Changing a nanobody against a Prevotella DUF3244 protein

The target, a DUF3244 domain-containing protein from Prevotella sp. P3-122: MDIYLHFDRTFTELGGVVRTPPAPISVTQSDHVFTFAEYLAGETIEVVSDDTIVYTSIIGEDGTVVVPDDLTGDFTLVLYVGDKMYSAEVEL

The starting binder, a nanobody, numbered sequentially like the target: QVQLQESGGGLVQAGGSLRLSCAASGSISSHYIMTWYRQAPGKQREWVATMFANGGPNYASSVEGRFTLSRDNAKNTVYLQMNSLKPEDTAVYYCNLFVAAREYWGQGTQVTVSS

Structure prediction before any mutation:
């Protein structure tokens, strides 16, 4: 299933005045496995429930992140790329 | 709830130094992003420096080489060491914390650099 992480903010700018926001990042989800484009290897993801980071990992060299099987329900998937943050709601 | 407490502002002569602190209260993840902004009278608030969770600090070109970020995760505190201060650095400095998809702001601390 294709998921689109939408641009949320840039940390090196005040306020999110975005005339042309960066394009969403496409991610493939299969169960608890998320597959990113390989150029994103080494970037950080977070899985957030309410105000709590419940899982964090680095994207593998093959573009994959495997989220623990015991995390079930609705979460926010967060991706940090350079000075930017992207997010989407996901179901695990 | 997370609260931020800024300290270290004050009056200093040009060429001097100050060290700002931003301390986060409560239990937070060590995976946070901390940003300093500043606002001079009559000017728009501007970005100064960011300490990223997964990388080194980034600085605005106007402060690079003079300002240094550092972090003490045991105290949930980020420091901004400001050296070679200029009158143009006079502003209210604001701390911003981003953690677990939420943003927190400090109250601001005044820095005044006299010529």
């Amino acid at each position: 299933m294709d998921i689109y992480l939408h641009f949320d903010r840039t940390f090196t700018e005040l306020g999110g005045v975005v005339r042309t926001p960066p394009a969403p990042i496409s991610v493939t989800q299969s169960d608890h496995v998320f597959t990113f484009a390989e150029y994103l290897a080494g970037e950080t993801i977070e899985v957030v429930s309410d105000d709590t980071i419940v899982y964090t990992s680095i994207i593998g060299e093959d573009g994959t992140v495997v989220v623990p099987d015991d995390l079930t329900g609705d979460f926010t998937l967060v991706l940090y790329v350079g000075d930017k943050m992207y997010s989407a709601e996901v179901e695990l | 709830q997370v609260q931020l407490q800024e300290s270290g502002g004050g009056l200093v002569q040009a060429g001097g130094s100050l060290r700002l602190s931003c301390a986060a209260s409560g239990s937070i993840s060590s995976h946070y992003i901390m940003t300093w902004y500043r606002q001079a009278p009559g000017k728009q608030r501007e970005w100064v420096a960011t300490m990223f969770a997964n990388g080194g600090p980034n600085y605005a070109s106007s402060v690079e080489g003079r300002f240094t970020l550092s972090r003490d995760n045991a105290k949930n505190t980020v420091y901004l060491q400001m050296n070679s201060l200029k009158p143009e650095d006079t502003a209210v400095y604001y701390c911003n914390l981003f953690v677990a998809a939420r943003e927190y702001w400090g109250q601001g601390t005044q820095v005044t650099v006299s010529s």

All structures and binding outcomes here are computed, not measured.

Problem: Compare the I33->L, F98->Y candidate with the starting binder: which is predicted to bind more tightly?

Solution: The starting binder, which remains the running best. Its I33 in CDR1 and F98 in CDR3 both rest against target F11 and Y80, and F98 also reaches R9 and M85. This largely hydrophobic cluster may dislike a reshaped side chain or an added hydroxyl, but the candidate has no reliable pose to check.

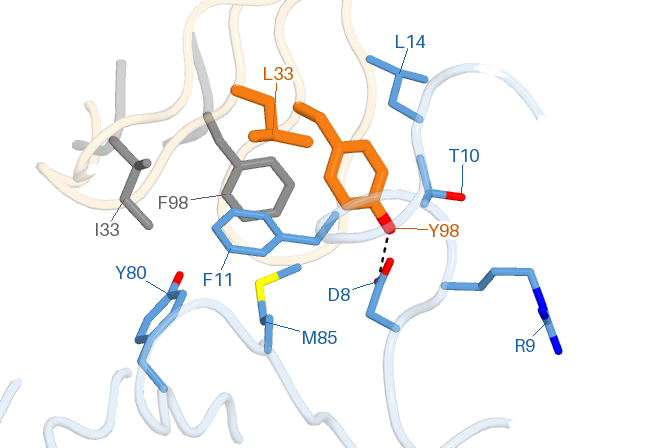
I33->L and F98->Y near target R9, F11, Y80 and M85, with old side chains gray, new ones orange and target residues blue. Only one of the repeated predictions is pictured each time, with dashes for its possible hydrogen bonds; the text follows the consensus of the predictions, so the two can differ.

Problem: Would predicted binding be better or worse after H31->F and T50->Y?

Solution: Worse. Binder H31 only grazes the target, while T50 in CDR2 hydrogen-bonds to the backbone of target F11. A bulky tyrosine could disrupt that bond, though the placement is uncertain and either change may be responsible.

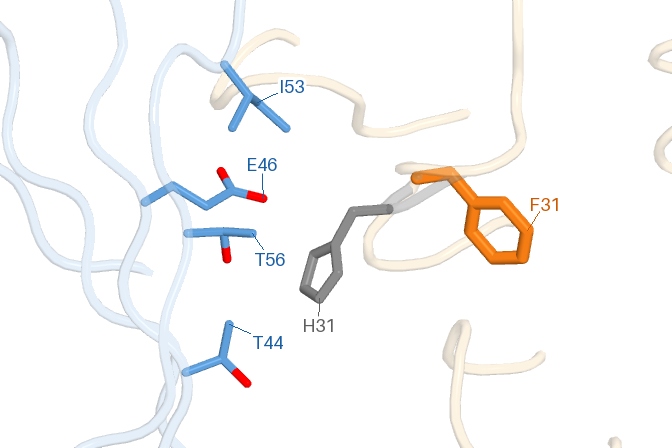
H31->F near target T44, E46, I53 and T56.

Problem: What is the predicted effect of A100->Y on binding?

Solution: Negative. Binder A100 in CDR3 nestles against target T52 and I53. The candidate cannot be placed with confidence, perhaps because a ring outgrows the space a methyl group fills.

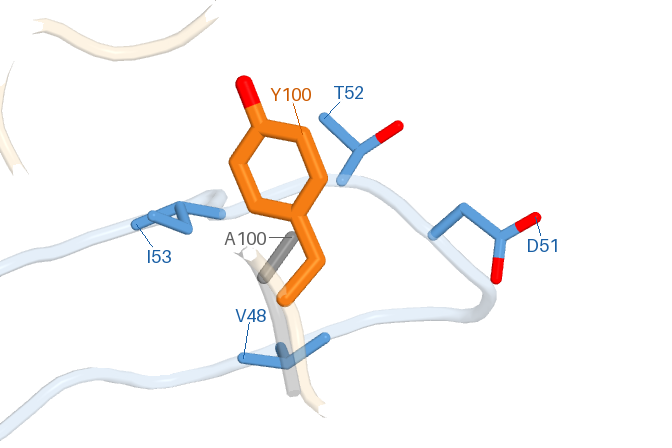
A100->Y, overlaid on the earlier design's pose, near target D51, T52 and I53.

Problem: Would F52->S with N54->P be a step backward?

Solution: Yes, predicted binding worsens. In CDR2, F52 lies against target F11, T12 and D83, and N54 hydrogen-bonds to T44. Serine offers little packing surface and proline cannot donate that bond, but no dependable pose shows which matters.

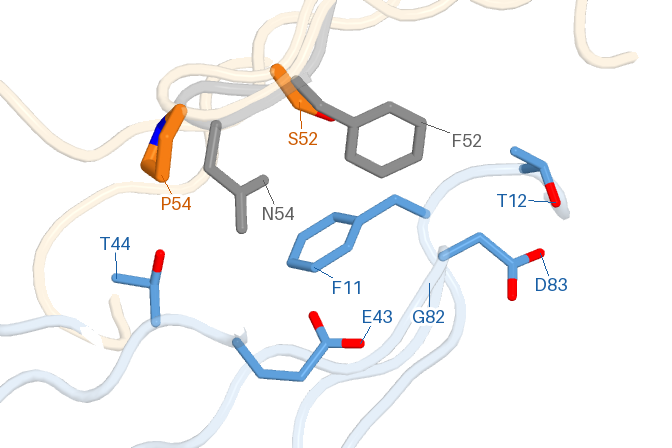
F52->S and N54->P, overlaid on the earlier design's pose, near target F11, T12, T44 and D83.

Problem: Which is expected to bind more tightly, the F52->L candidate or the running best?

Solution: The candidate, which becomes the running best. Leucine keeps target F11 and D83 but gives up T12. Binder T50 now packs against F11 and T12, and H31 against Y80, suggesting that a smaller, still hydrophobic residue lets other side chains settle closer.

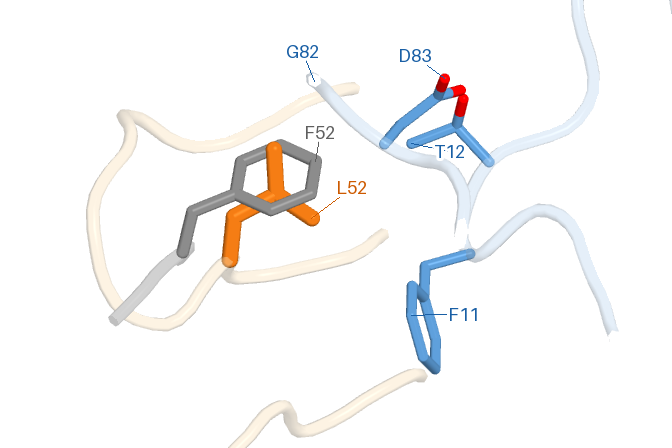
F52->L near target F11, T12 and D83.

Problem: Should the binder bind better or worse after S29->G?

Solution: Worse, the prediction says, so serine stays. Binder S29 in CDR1 just brushes target I53, and glycine makes no lasting contact. So small a loss does not clearly explain the result.

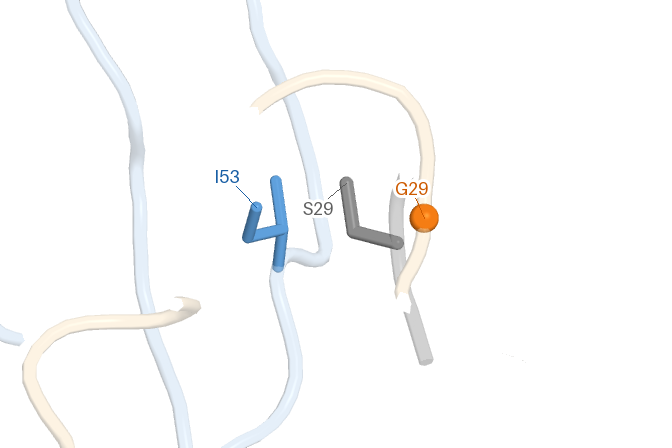
S29->G near target I53.

Problem: What is the computed effect of H31->V, A53->V and E103->D?

Solution: Positive, and all three carry forward. Binder position 31 trades a hydrogen bond to target E46 and contact with Y80 for packing on E46 and T56. In CDR2, V53 reaches target T44 and Y80, where alanine had no steady partner. In CDR3, D103 preserves the salt bridge to target R9. The added hydrophobic packing plausibly helps, but no single change can be credited.

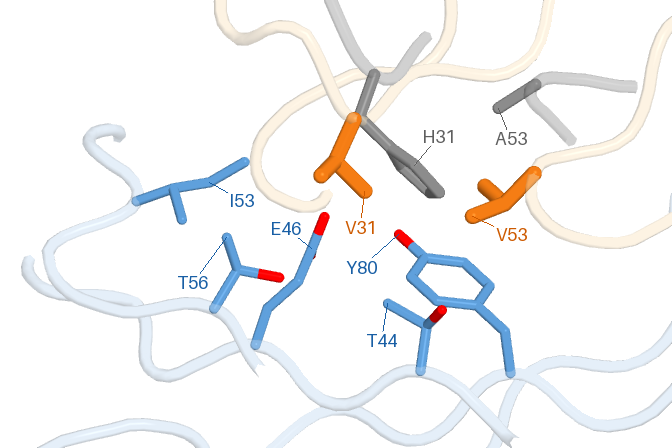
H31->V and A53->V near target T44, E46, T56 and Y80.

Problem: Would F98->V with D103->W set the binder back?

Solution: Yes, predicted binding worsens sharply, with no trustworthy pose. Valine probably cannot span target R9, F11, Y80 and M85 as the ring does, and tryptophan lacks the charge to pair with R9.

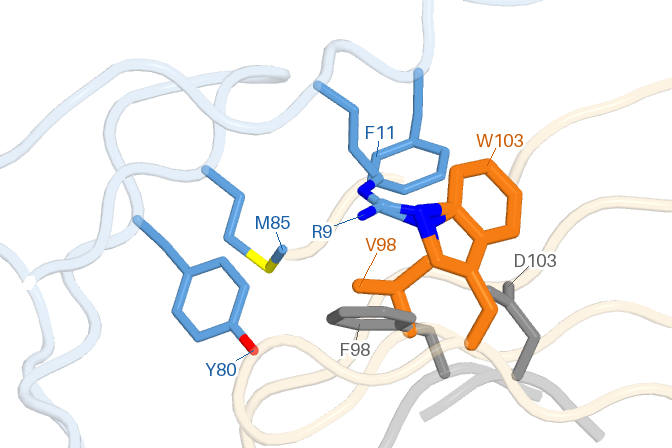
F98->V and D103->W near target R9, F11, Y80 and M85.

Problem: Compare the S29->T, N54->S, F98->L candidate with the running best: which is modelled as the tighter binder?

Solution: The running best, by a wide margin. The changes put at risk a light touch on target I53, the hydrogen bond to T44 and the aromatic packing around F11 and Y80. The lost ring is a natural suspect, but the pose is unresolved and the causes are mixed.

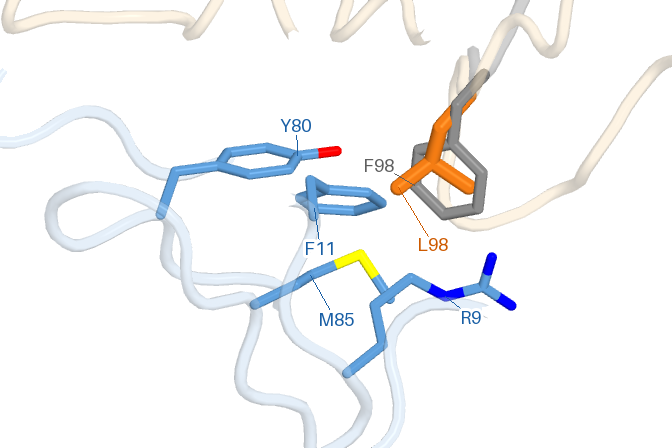
F98->L near target R9, F11, Y80 and M85.

Problem: Would binding be better or worse after S29->G and A101->L?

Solution: Far better in the prediction, making this the running best. Binder G29 again has no steady contact. In CDR3, A101 only skimmed target M85, whereas leucine covers V48, T76, V78 and M85, a mostly nonpolar patch on the strands. Since S29->G alone hurt an earlier design, the leucine probably supplies the gain.

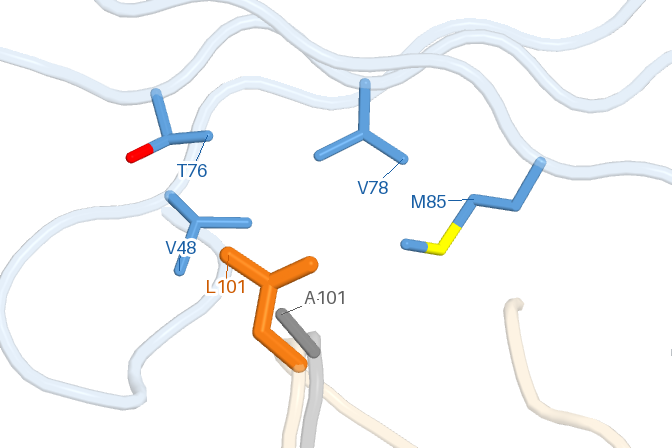
A101->L near target V48, T76, V78 and M85.

Problem: What verdict describes the expected effect of I33->L, F98->E and D103->S?

Solution: Negative, and strongly so. Glutamate would bring charge to the hydrophobic cluster at target F11 and Y80, binder position 33 changes shape beside it, and serine cannot form the R9 salt bridge. With no credible pose, these remain possible causes.

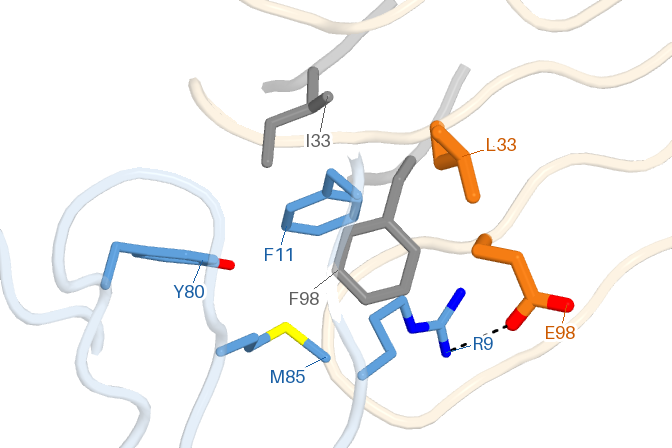
F98->E and I33->L near target R9, F11, Y80 and M85.

Problem: Would A100->K be a step backward?

Solution: Yes, a large one in the prediction. Alanine fits against target D51, T52 and I53; lysine keeps only I53 and forms no salt bridge with D51. Binder V31, W47 and N58 also lose contacts, as though the longer side chain shifts the whole binder.

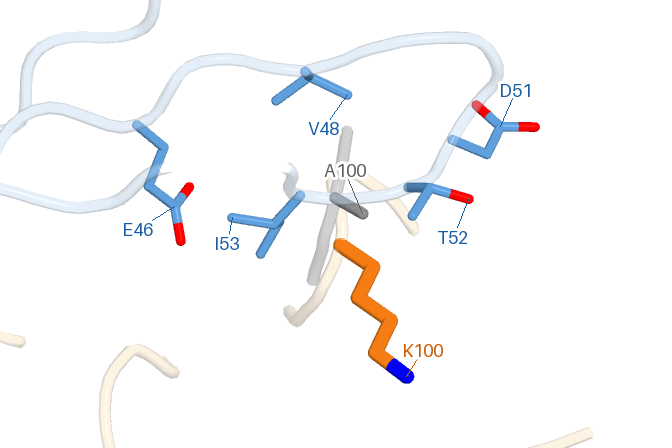
A100->K near target D51, T52 and I53.

Problem: Between the T50->N candidate and the running best, which is predicted to hold the target more tightly?

Solution: The running best. Asparagine keeps the hydrogen bond to the backbone of target F11 but loses the packing on F11 and T12. Target L14 swaps binder W47 and N58 for framework residues Y37 and R45, and W47 gains a bond to the F11 backbone. Threonine's methyl group seems to matter alongside its hydroxyl.

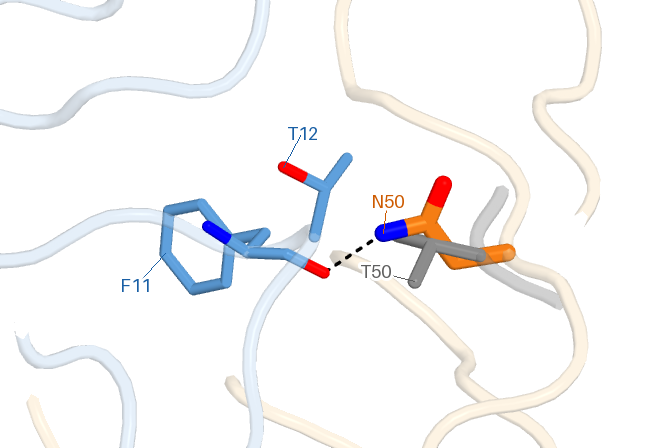
T50->N near target F11 and T12.

Problem: Is binding expected to be better or worse after A100->L and R102->W?

Solution: Much worse. Binder L100 retains only target I53. W102 in CDR3 still touches D51, but a hydrogen bond replaces arginine's salt bridge, and binder L101 slips off target T76. Crowding at position 100 would fit the tyrosine and lysine results, though the lost charge may contribute.

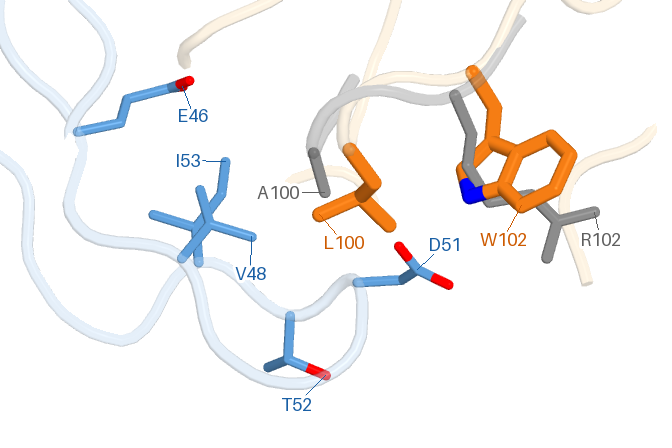
A100->L and R102->W near target D51, T52 and I53.

Problem: How do I33->R and F98->N affect predicted binding?

Solution: Negatively, by a lot. Binder R33 still packs on target F11 and Y80, adding a salt bridge to E46 and a hydrogen bond to Y80. However, N98 keeps only F11, and binder V31 loses T44, T56 and Y80. The new polar bonds apparently cannot repay the lost packing.

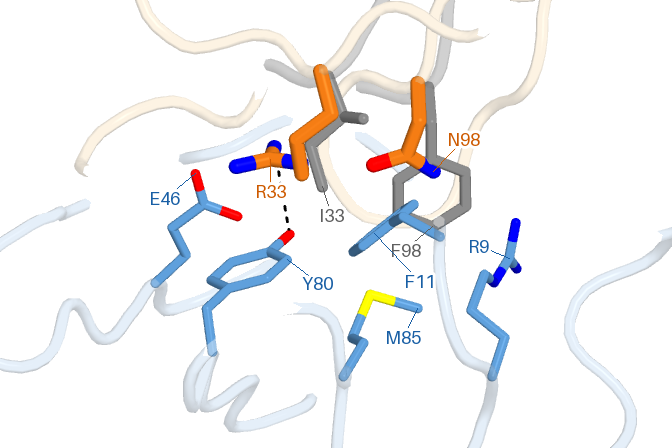
I33->R and F98->N near target R9, F11, E46, Y80 and M85.

Problem: Would P57->L with V99->L be a step backward?

Solution: No, a predicted step forward, and both are kept. Binder position 57 in CDR2 has no stable target contact before or after, position 99 in CDR3 still only grazes target I53, and N54 loses its hydrogen bond to T44. The contacts do not explain the gain.

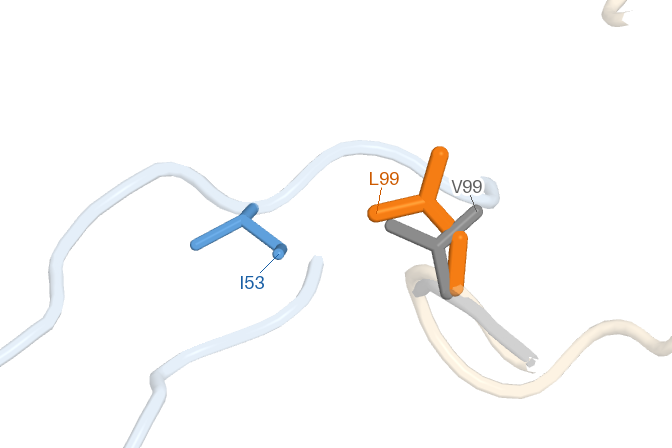
V99->L near target I53.

This candidate is the best overall, with a confidently modelled interface and far better predicted binding than the start. It carries S29->G, H31->V, F52->L, A53->V, P57->L, V99->L, A101->L and E103->D.

Its sequence: QVQLQESGGGLVQAGGSLRLSCAASGSIGSVYIMTWYRQAPGKQREWVATMLVNGGLNYASSVEGRFTLSRDNAKNTVYLQMNSLKPEDTAVYYCNLFLALRDYWGQGTQVTVSS

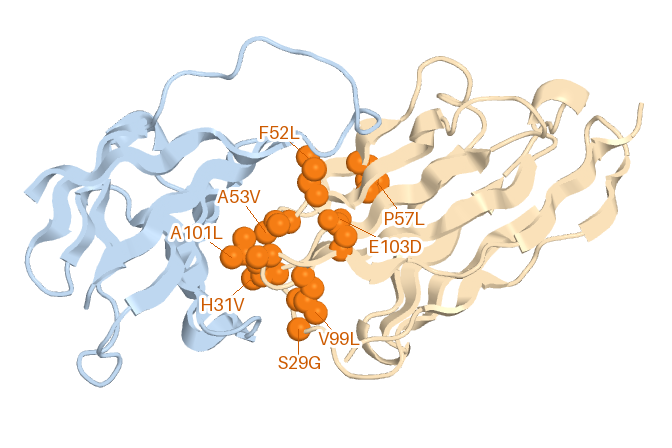
The final complex, with the target pale blue, the binder pale orange and side chains that differ from the start as orange spheres.

The predictions favor a hydrophobic center flanked by charge pairs. Binder I33 and F98 cover target F11 and Y80, and L101 covers the patch around V48, V78 and M85. Compact nonpolar residues suit positions 31, 52 and 53. T50 provides both a backbone hydrogen bond and packing at target F11, while framework Y37 and W47 meet L14. Binder R102 pairs with target D51, and an acid at 103 pairs with R9.

The predictions disfavor anything larger than alanine tried at binder position 100, and asparagine at 50. Every candidate that replaced F98 or removed either salt bridge also fared worse, though always with other changes present.